Researcher: The site is a helical surface where charged side chains lie among hydrophobic ones, so an antibody must cover the greasy parts without leaving buried charges unpaired. The target is a DUF465 domain-containing protein from Alphaproteobacteria.

Target sequence: MGLNGIVERLDKYQKRVASGRAEKIKPHHIQKAIEKLTAKEVELVAELAGVTKPSKRLRFEEKISMIQKQVERAKWLAQQI

Starting Fv: VH: EVKLEESGGGLVQPGGSMKLSCVASGITISESATSWVRQSPEKGLEWVAEIRKFLGRDATHYAASVKGRFTISRDDSKSSVYLQMNNLRPEDTGIYYCTTNGPYFGYMSYWGQGTSLTVSS VL: DIVLTQSPASLAVSLGQRATISCRASESVSFLGMQYFNWFQQRPGQPPKLLIYAASWLASGVPARFSGSGSGTDFSLNIHPMEEDDTAMYFCQQDMTFLLTFGGGTKLEIK

Here is the predicted structure of the unmutated complex.
């Protein structure tokens, strides 16, 4: 499952939490999402080391920050179940 | 309960300096992103600066209108964030809010009541 | 910087009717299907308050008569039915970049 699919799954789970149906969420799906998003974060951090132009470095850092927000959401969802 | 209290505003002449303080309770500011956002009738809400932990370091970012004149800093032992403002201009006049993200989402969920700054002769 | 253009600048709406506020970003604020776009409400004499995050999710304690929609560059805030307590300034914001920006604001009042 690609990263877009993981984000879509987190959106679906957040809808279930908002509607009071959190018990239908499988914890291992959230843990897998955390693992895949964290792996993407690590990958982007490693790629950042090879980026020298300041504007491109900023864009990479912003992408890393955006991934971190998704990891935070996944961790929050894990606390709801 | 999370509480943010700004202080340090007042009246200052153009070219002067002022330091704003924000004291946080009920939240660990070293693990949060904290920003200063100012407001004036002419410009509405304008983000000014932020400080956050990013990739193992403190990262700071500034709006173009204040870069080089303003410095944001954090003292974790005092649970405080500061904004040092130098070479103040009349257009810096406004209400300055301290705001920090909530846990887990990274959104500006907590705001202080603001402190007023007037830059005028 | 990502420029956010709000419209209208001012809006008067009768009690019980629908208020719609629009915001357009100068470039996409979407990443991996997530919208890095938020709405803030500021009642007279109060600090701003987070109203909607990620384009469409209600912040804690926000009543269901508020809704947000949109993606990419075009976003809307909807209030239905309009109530007296909704008289406020409304600001859109993007948080896709470290250089956060707000829209110019919309003054909403009872007609």
């Amino acid at each position: 499952m690609g990263l877009n699919g993981i984000v879509e799954r987190l959106d679906k789970y957040q809808k279930r939490v908002a509607s009071g149906r959190a018990e239908k969420i499988k914890p291992h799906h959230i843990q897998k999402a955390i693992e895949k998003l964290t792996a993407k974060e690590v990958e982007l951090v490693a790629e950042l080391a090879g980026v020298t132009k300041p504007s491109k470095r900023l864009r990479f850092e912003e992408k890393i920050s955006m991934i971190q927000k998704q990891v935070e959401r996944a961790k929050w969802l894990a606390q709801q179940i | 309960e999370v509480k943010l209290e700004e202080s340090g505003g007042g009246l200052v002449q153009p070219g002067g300096s002022m330091k704003l303080s924000c004291v946080a309770s009920g939240i660990t500011i070293s693990e949060s992103a904290t920003s200063w956002v100012r407001q004036s009738p002419e410009k509405g809400l304008e983000w000014v600066a932020e400080i956050r932990k990013f990739l193992g370091r403190d990262a700071t970012h500034y709006a173009a209108s204040v870069k080089g004149r303003f410095t944001i800093s954090r003292d974790d032992s005092k649970s405080s964030v500061y904004l040092q403002m130098n070479n103040l201009r009349p257009e810096d006049t406004g209400i300055y809010y301290c705001t920090t993200n909530g846990p887990y989402f990274g959104y500006m969920s907590y705001w202080g009541q603001g402190t007023s700054l007037t830059v005028s002769s | 910087d990502i420029v956010l253009t709000q419209s209208p600048a001012s809006l008067a709406v009768s009690l019980g009717q629908r208020a719609t506020i629009s915001c357009r970003a100068s470039e996409s604020v979407s990443f991996l299907g997530m919208q890095y776009f938020n709405w803030f409400q500021q009642r007279p004499g109060q600090p701003p308050k987070l109203l909607i995050y990620a384009a469409s999710w209600l912040a804690s304690g926000v009543p269901a008569r508020f809704s947000g929609s949109g993606s990419g560059t075009d976003f809307s805030l909807n209030i239905h039915p309009m109530e007296e307590d909704d008289t406020a300034m409304y600001f859109c914001q993007q948080d896709m970049t470290f250089l956060l920006t707000f829209g110019g604001g919309t003054k909403l009042e009872i007609k």

Modeller: Every structure and binding effect here is computed, not measured. Numbering is sequential along each chain. Antibody residues carry VH or VL, and the others are the target's. Each mutant is compared with the working design, the best so far.

Researcher: What does VL F98→A do in CDR-L3?

Modeller: It is computed to be strongly unfavorable. The phenylalanine lies against L58, E61, E62 and S65, and its backbone hydrogen-bonds to E62. With alanine, no reliable binding pose emerges, which suggests that the ring is an anchor.

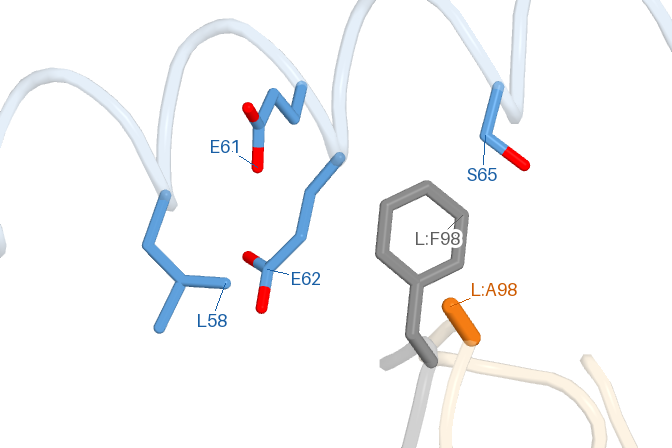
VL F98→A beside L58, E61, E62 and S65, with the old side chain gray, the new one orange and target residues blue. The close-ups each come from a single predicted structure, whose polar contacts are dashed; only those that persist from model to model count as bonds in the text.

Researcher: And VL L32→S, in CDR-L1?

Modeller: That edit is computed to be favorable, and the mutant becomes the working design. Both leucine and serine touch L3, so the contacts leave the gain unexplained.

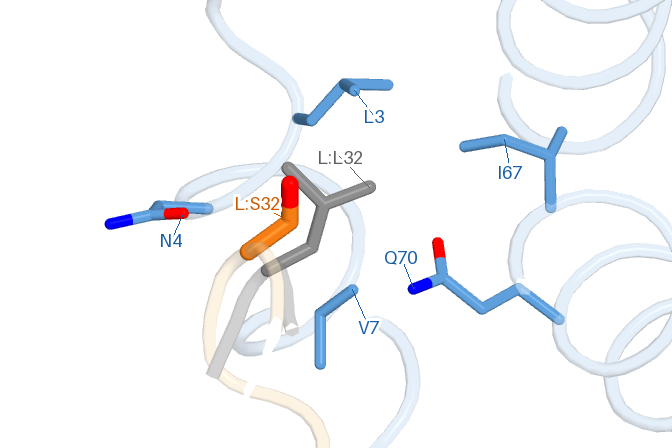
VL L32→S with L3, N4, V7, I67 and Q70.

Researcher: How does VH F54→D + VL F98→S fare?

Modeller: The pair is computed to be very unfavorable. VH F54, in CDR-H2, rests on E61, I64 and S65, next to the patch under VL F98. With both rings gone, the Fv has no dependable placement. Aspartate might repel E61, but losing the VL ring could be enough, as the alanine mutant suggests.

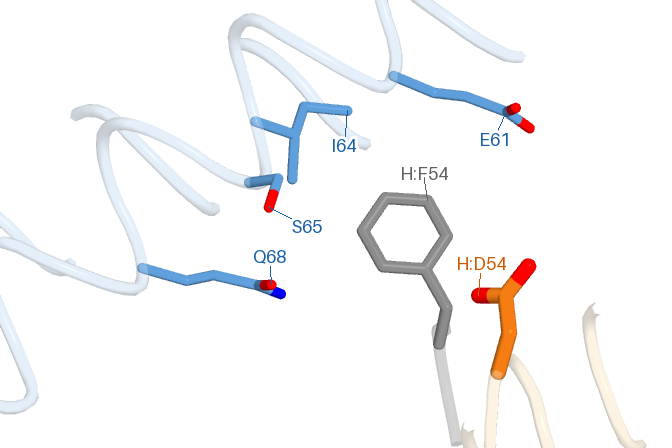
VH F54→D, laid onto the earlier design's pose, near E61, I64, S65 and Q68.

Researcher: What about VL W57→F in CDR-L2?

Modeller: It is computed to be neutral, so tryptophan stays. Either ring lies against D11, Q14 and K15, and the smaller one apparently covers enough.

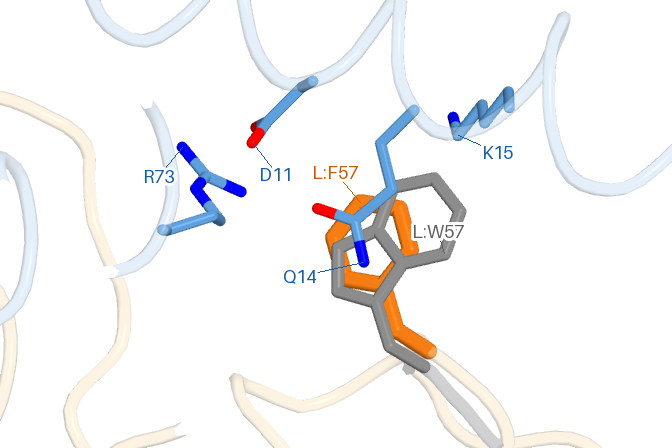
VL W57→F with D11, Q14, K15 and R73.

Researcher: Take VL F31→K, in CDR-L1.

Modeller: This mutant is computed to be unfavorable. Phenylalanine sits on K63 and M66, which lysine only grazes. VL M96 also loses M66, while VL Y36 loses its contact with K69 and its hydrogen bond to the M66 backbone. A flexible cation probably suits neither the methionine nor the nearby lysine.

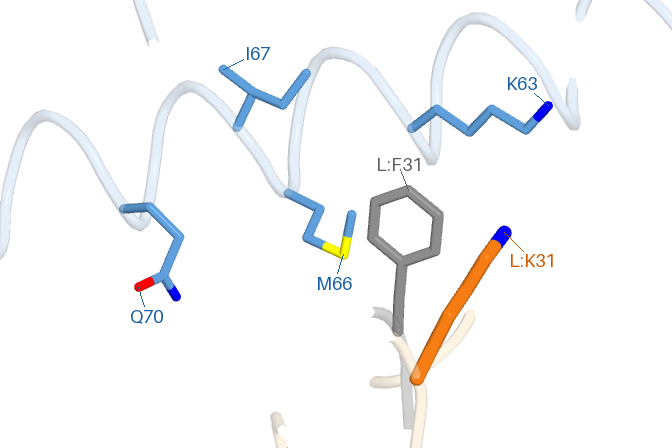
VL F31→K among K63, M66, I67 and Q70.

Researcher: What happens with VL S32→P?

Modeller: It is computed to be sharply unfavorable. The contact shifts from L3 to N4 and V7, which hardly explains so large a penalty. Proline restricts the backbone and lacks an amide hydrogen, so it may distort this loop.

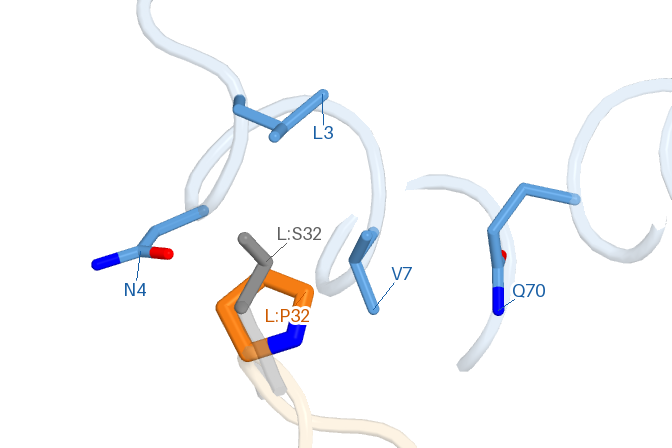
VL S32→P next to L3, N4, V7 and Q70.

Researcher: And VH R57→K + VL W57→Y?

Modeller: Together they are computed to be strongly unfavorable. In the working design, VH R57 of CDR-H2 forms a salt bridge with E61, whereas lysine finds no lasting partner. The VL tyrosine keeps Q14 and K15 but loses D11. VH L55 slips off I64, though VH Y104 gains W76 and VL M34 gains R73. Since phenylalanine is tolerated at VL 57, the lost bridge is a plausible cause, but neither edit is isolated.

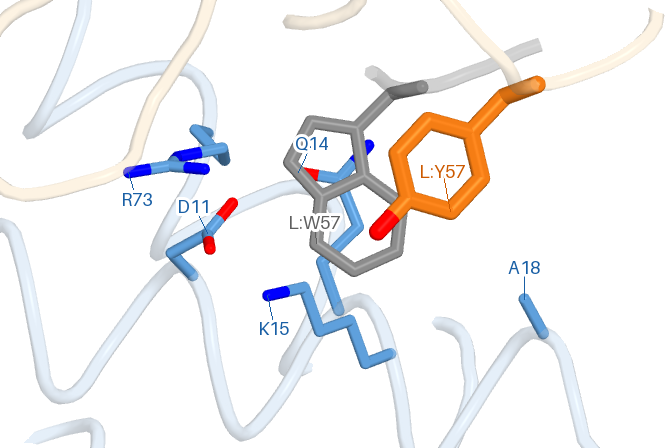
VL W57→Y with D11, Q14, K15, A18 and R73.

Researcher: What comes of VH F54→H + VH R57→N?

Modeller: This combination is computed to be highly unfavorable. Histidine keeps E61 but gives up I64 and S65, and asparagine does not replace the salt bridge. VH L55 again leaves I64, and a new backbone hydrogen bond from VL D95 to K69 evidently fails to compensate. CDR-H2 seems to need its hydrophobic cover, its charge pair, or both.

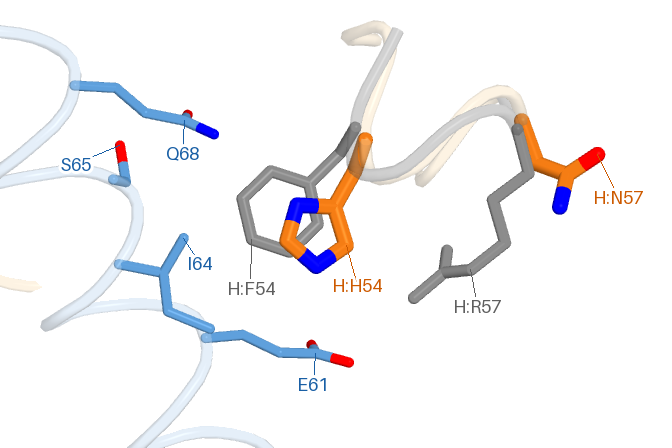
VH F54→H + VH R57→N near E61, I64, S65 and Q68.

Researcher: How about VH F105→D + VL T97→I, in CDR-H3 and CDR-L3?

Modeller: They are computed to be unfavorable by a wide margin. Beforehand, VH F105 just brushes E72 and VL T97 rests on E62. Afterwards there is no trustworthy pose to inspect. An acid near E72 could be costly, as could a larger hydrophobe against E62, and this mutant cannot separate the two.

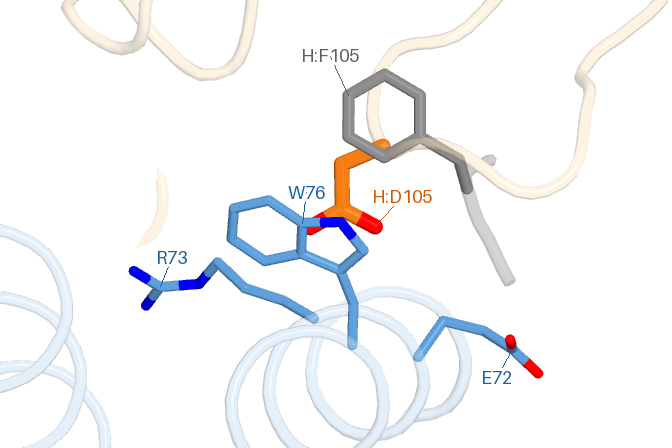
VH F105→D, laid onto the earlier design's pose, with E72, R73 and W76.

Researcher: What does VL M34→Y do in CDR-L1?

Modeller: Tyrosine is computed to be favorable and joins the working design. Methionine touches only Q70, while the ring reaches both Q70 and R73. VL S32 also gains N4 and V7, and VL W57 gains A18. A flat ring suits long polar side chains and may seat the neighboring loops more closely.

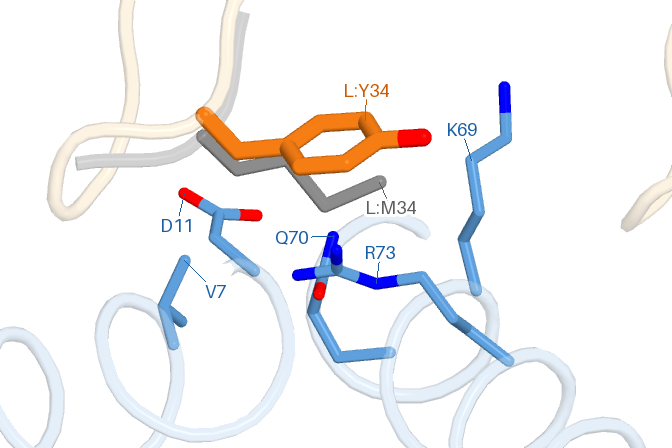
VL M34→Y among V7, D11, K69, Q70 and R73.

Researcher: And VH N101→T in CDR-H3?

Modeller: The effect is computed to be neutral, and asparagine remains. Neither side chain makes persistent contact with the target.

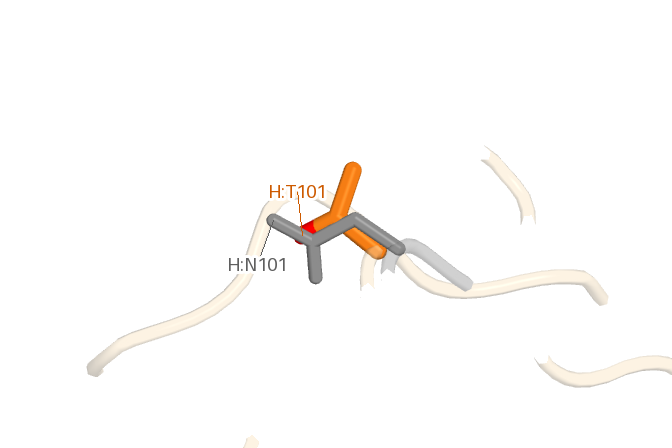
VH N101→T, with no target residue close enough to draw.

Researcher: Where does VH L55→I + VL Y34→F land?

Modeller: It is computed to be unfavorable. The CDR-H2 leucine skims V45, L48, I64 and Q68, while isoleucine settles on V45 alone. Phenylalanine keeps Q70 and R73 and picks up V7, which VL S32 loses. Either the altered branching or the missing hydroxyl could be responsible.

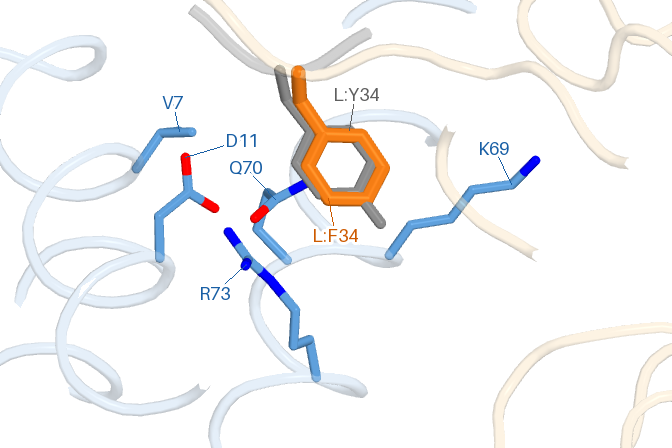
VL Y34→F with V7, D11, K69, Q70 and R73.

Researcher: What about VH Y104→F in CDR-H3?

Modeller: That is computed to make little difference, so tyrosine is kept. A glancing contact with W76 becomes firmer, without a clear predicted benefit.

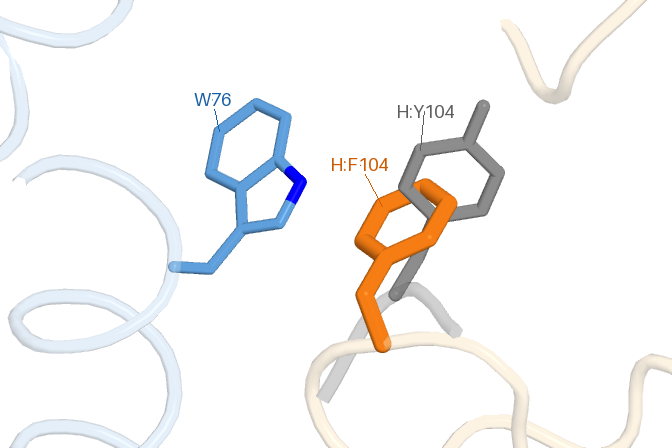
VH Y104→F beside W76.

Researcher: How does VL Y34→D behave?

Modeller: Aspartate is computed to be strongly unfavorable. It hydrogen-bonds to Q70 and forms a salt bridge with R73, but it also approaches the like charge of D11. The ring's packing is gone, as is the VL Y36 hydrogen bond to the M66 backbone. Repulsion and lost cover probably outweigh the new bonds, so a charge has to be judged against all its neighbors.

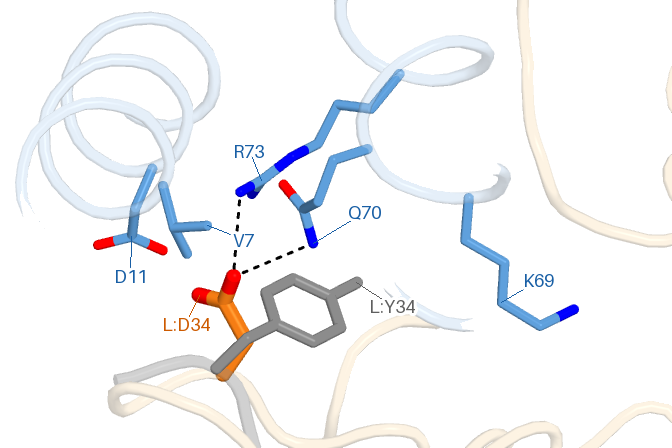
VL Y34→D among V7, D11, K69, Q70 and R73.

Researcher: And VH F105→P + VL S32→L?

Modeller: The pair is computed to be favorable, and both edits enter the working design. VH F105 by now contacts R73 and W76. Proline keeps only W76, but VH Y104 gains K69, E72 and R73, perhaps because the loop is reshaped. Leucine retains serine's contacts with L3, N4 and V7 without its hydrogen bond to N4, and VL F31 loses L3. Neither edit can take the credit alone. Serine fares better than leucine in the starting design, so the preference at VL 32 may depend on its surroundings.

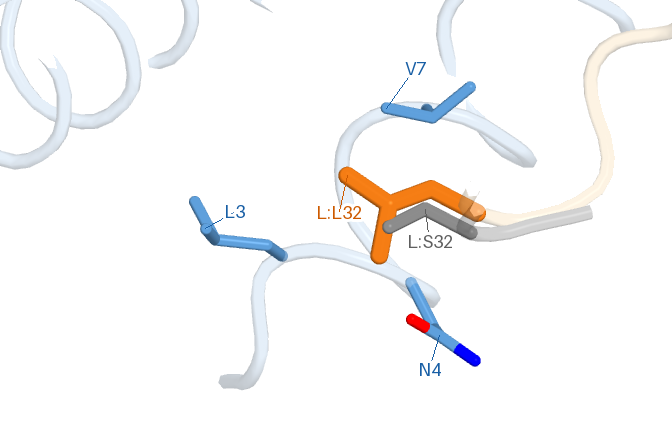
VL S32→L with L3, N4 and V7.

Researcher: What does VL D95→E change in CDR-L3?

Modeller: It is computed to be neutral, leaving aspartate in place. Both acids form a salt bridge with K69, which seems to accommodate either length.

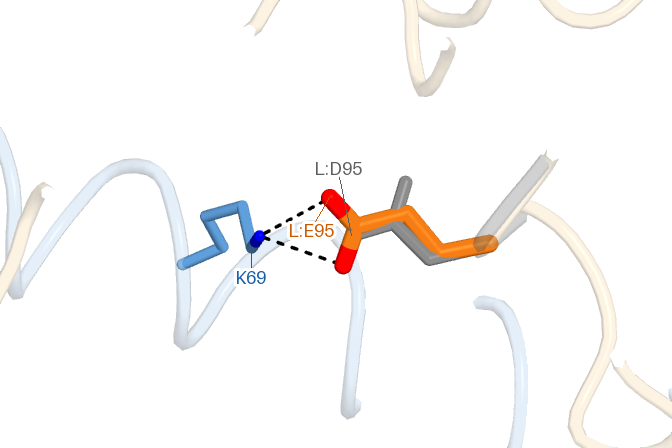
VL D95→E beside K69.

Researcher: What about VH Y104→F on this background?

Modeller: Here too it is computed to be neutral, and tyrosine stays. Both rings lie against K69, E72, R73 and W76, so the hydroxyl appears to add little.

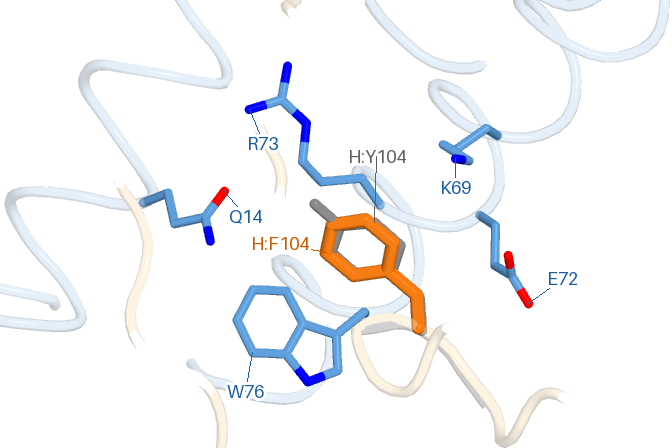
VH Y104→F with Q14, K69, E72, R73 and W76.

Researcher: Which design is best overall?

Modeller: The one carrying VL M34→Y + VH F105→P, with VL 32 back at its original leucine. It is computed to be far more favorable than the start, and its interface is predicted with confidence.

Final Fv: VH: EVKLEESGGGLVQPGGSMKLSCVASGITISESATSWVRQSPEKGLEWVAEIRKFLGRDATHYAASVKGRFTISRDDSKSSVYLQMNNLRPEDTGIYYCTTNGPYPGYMSYWGQGTSLTVSS VL: DIVLTQSPASLAVSLGQRATISCRASESVSFLGYQYFNWFQQRPGQPPKLLIYAASWLASGVPARFSGSGSGTDFSLNIHPMEEDDTAMYFCQQDMTFLLTFGGGTKLEIK

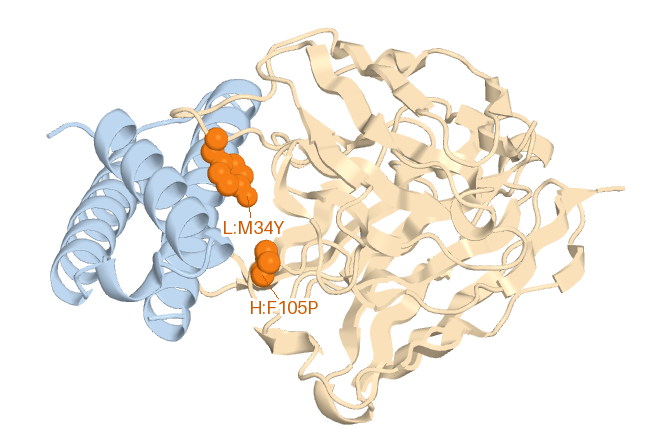
The final complex, with the target pale blue, the Fv pale orange and side chains that differ from the start as orange spheres.

Researcher: What does this target want from a binder?

Modeller: The predictions favor aromatic rings along the helical face: VL F98 over L58, E61, E62 and S65, VL F31 over K63, M66 and I67, and VL Y34 over K69, Q70 and R73. Tryptophan or phenylalanine serves at VL 57 against Q14 and K15, and tyrosine or phenylalanine at VH 104 against W76 and its neighbors. VH P105 does well alongside VL L32. VH F54, VH L55 and VH R57 are worth keeping around I64 and E61, though they are changed only in paired edits.

The modelled polar links are an acid at VL 95 for K69, and hydrogen bonds from VH R52 to S65, VL Y53 to Q14, and VL Y36 to Q70 and the M66 backbone. The predictions argue against shrinking VL F98, putting lysine at VL 31 or proline at VL 32, and placing an acid at VL 34, where reaching R73 also means approaching D11.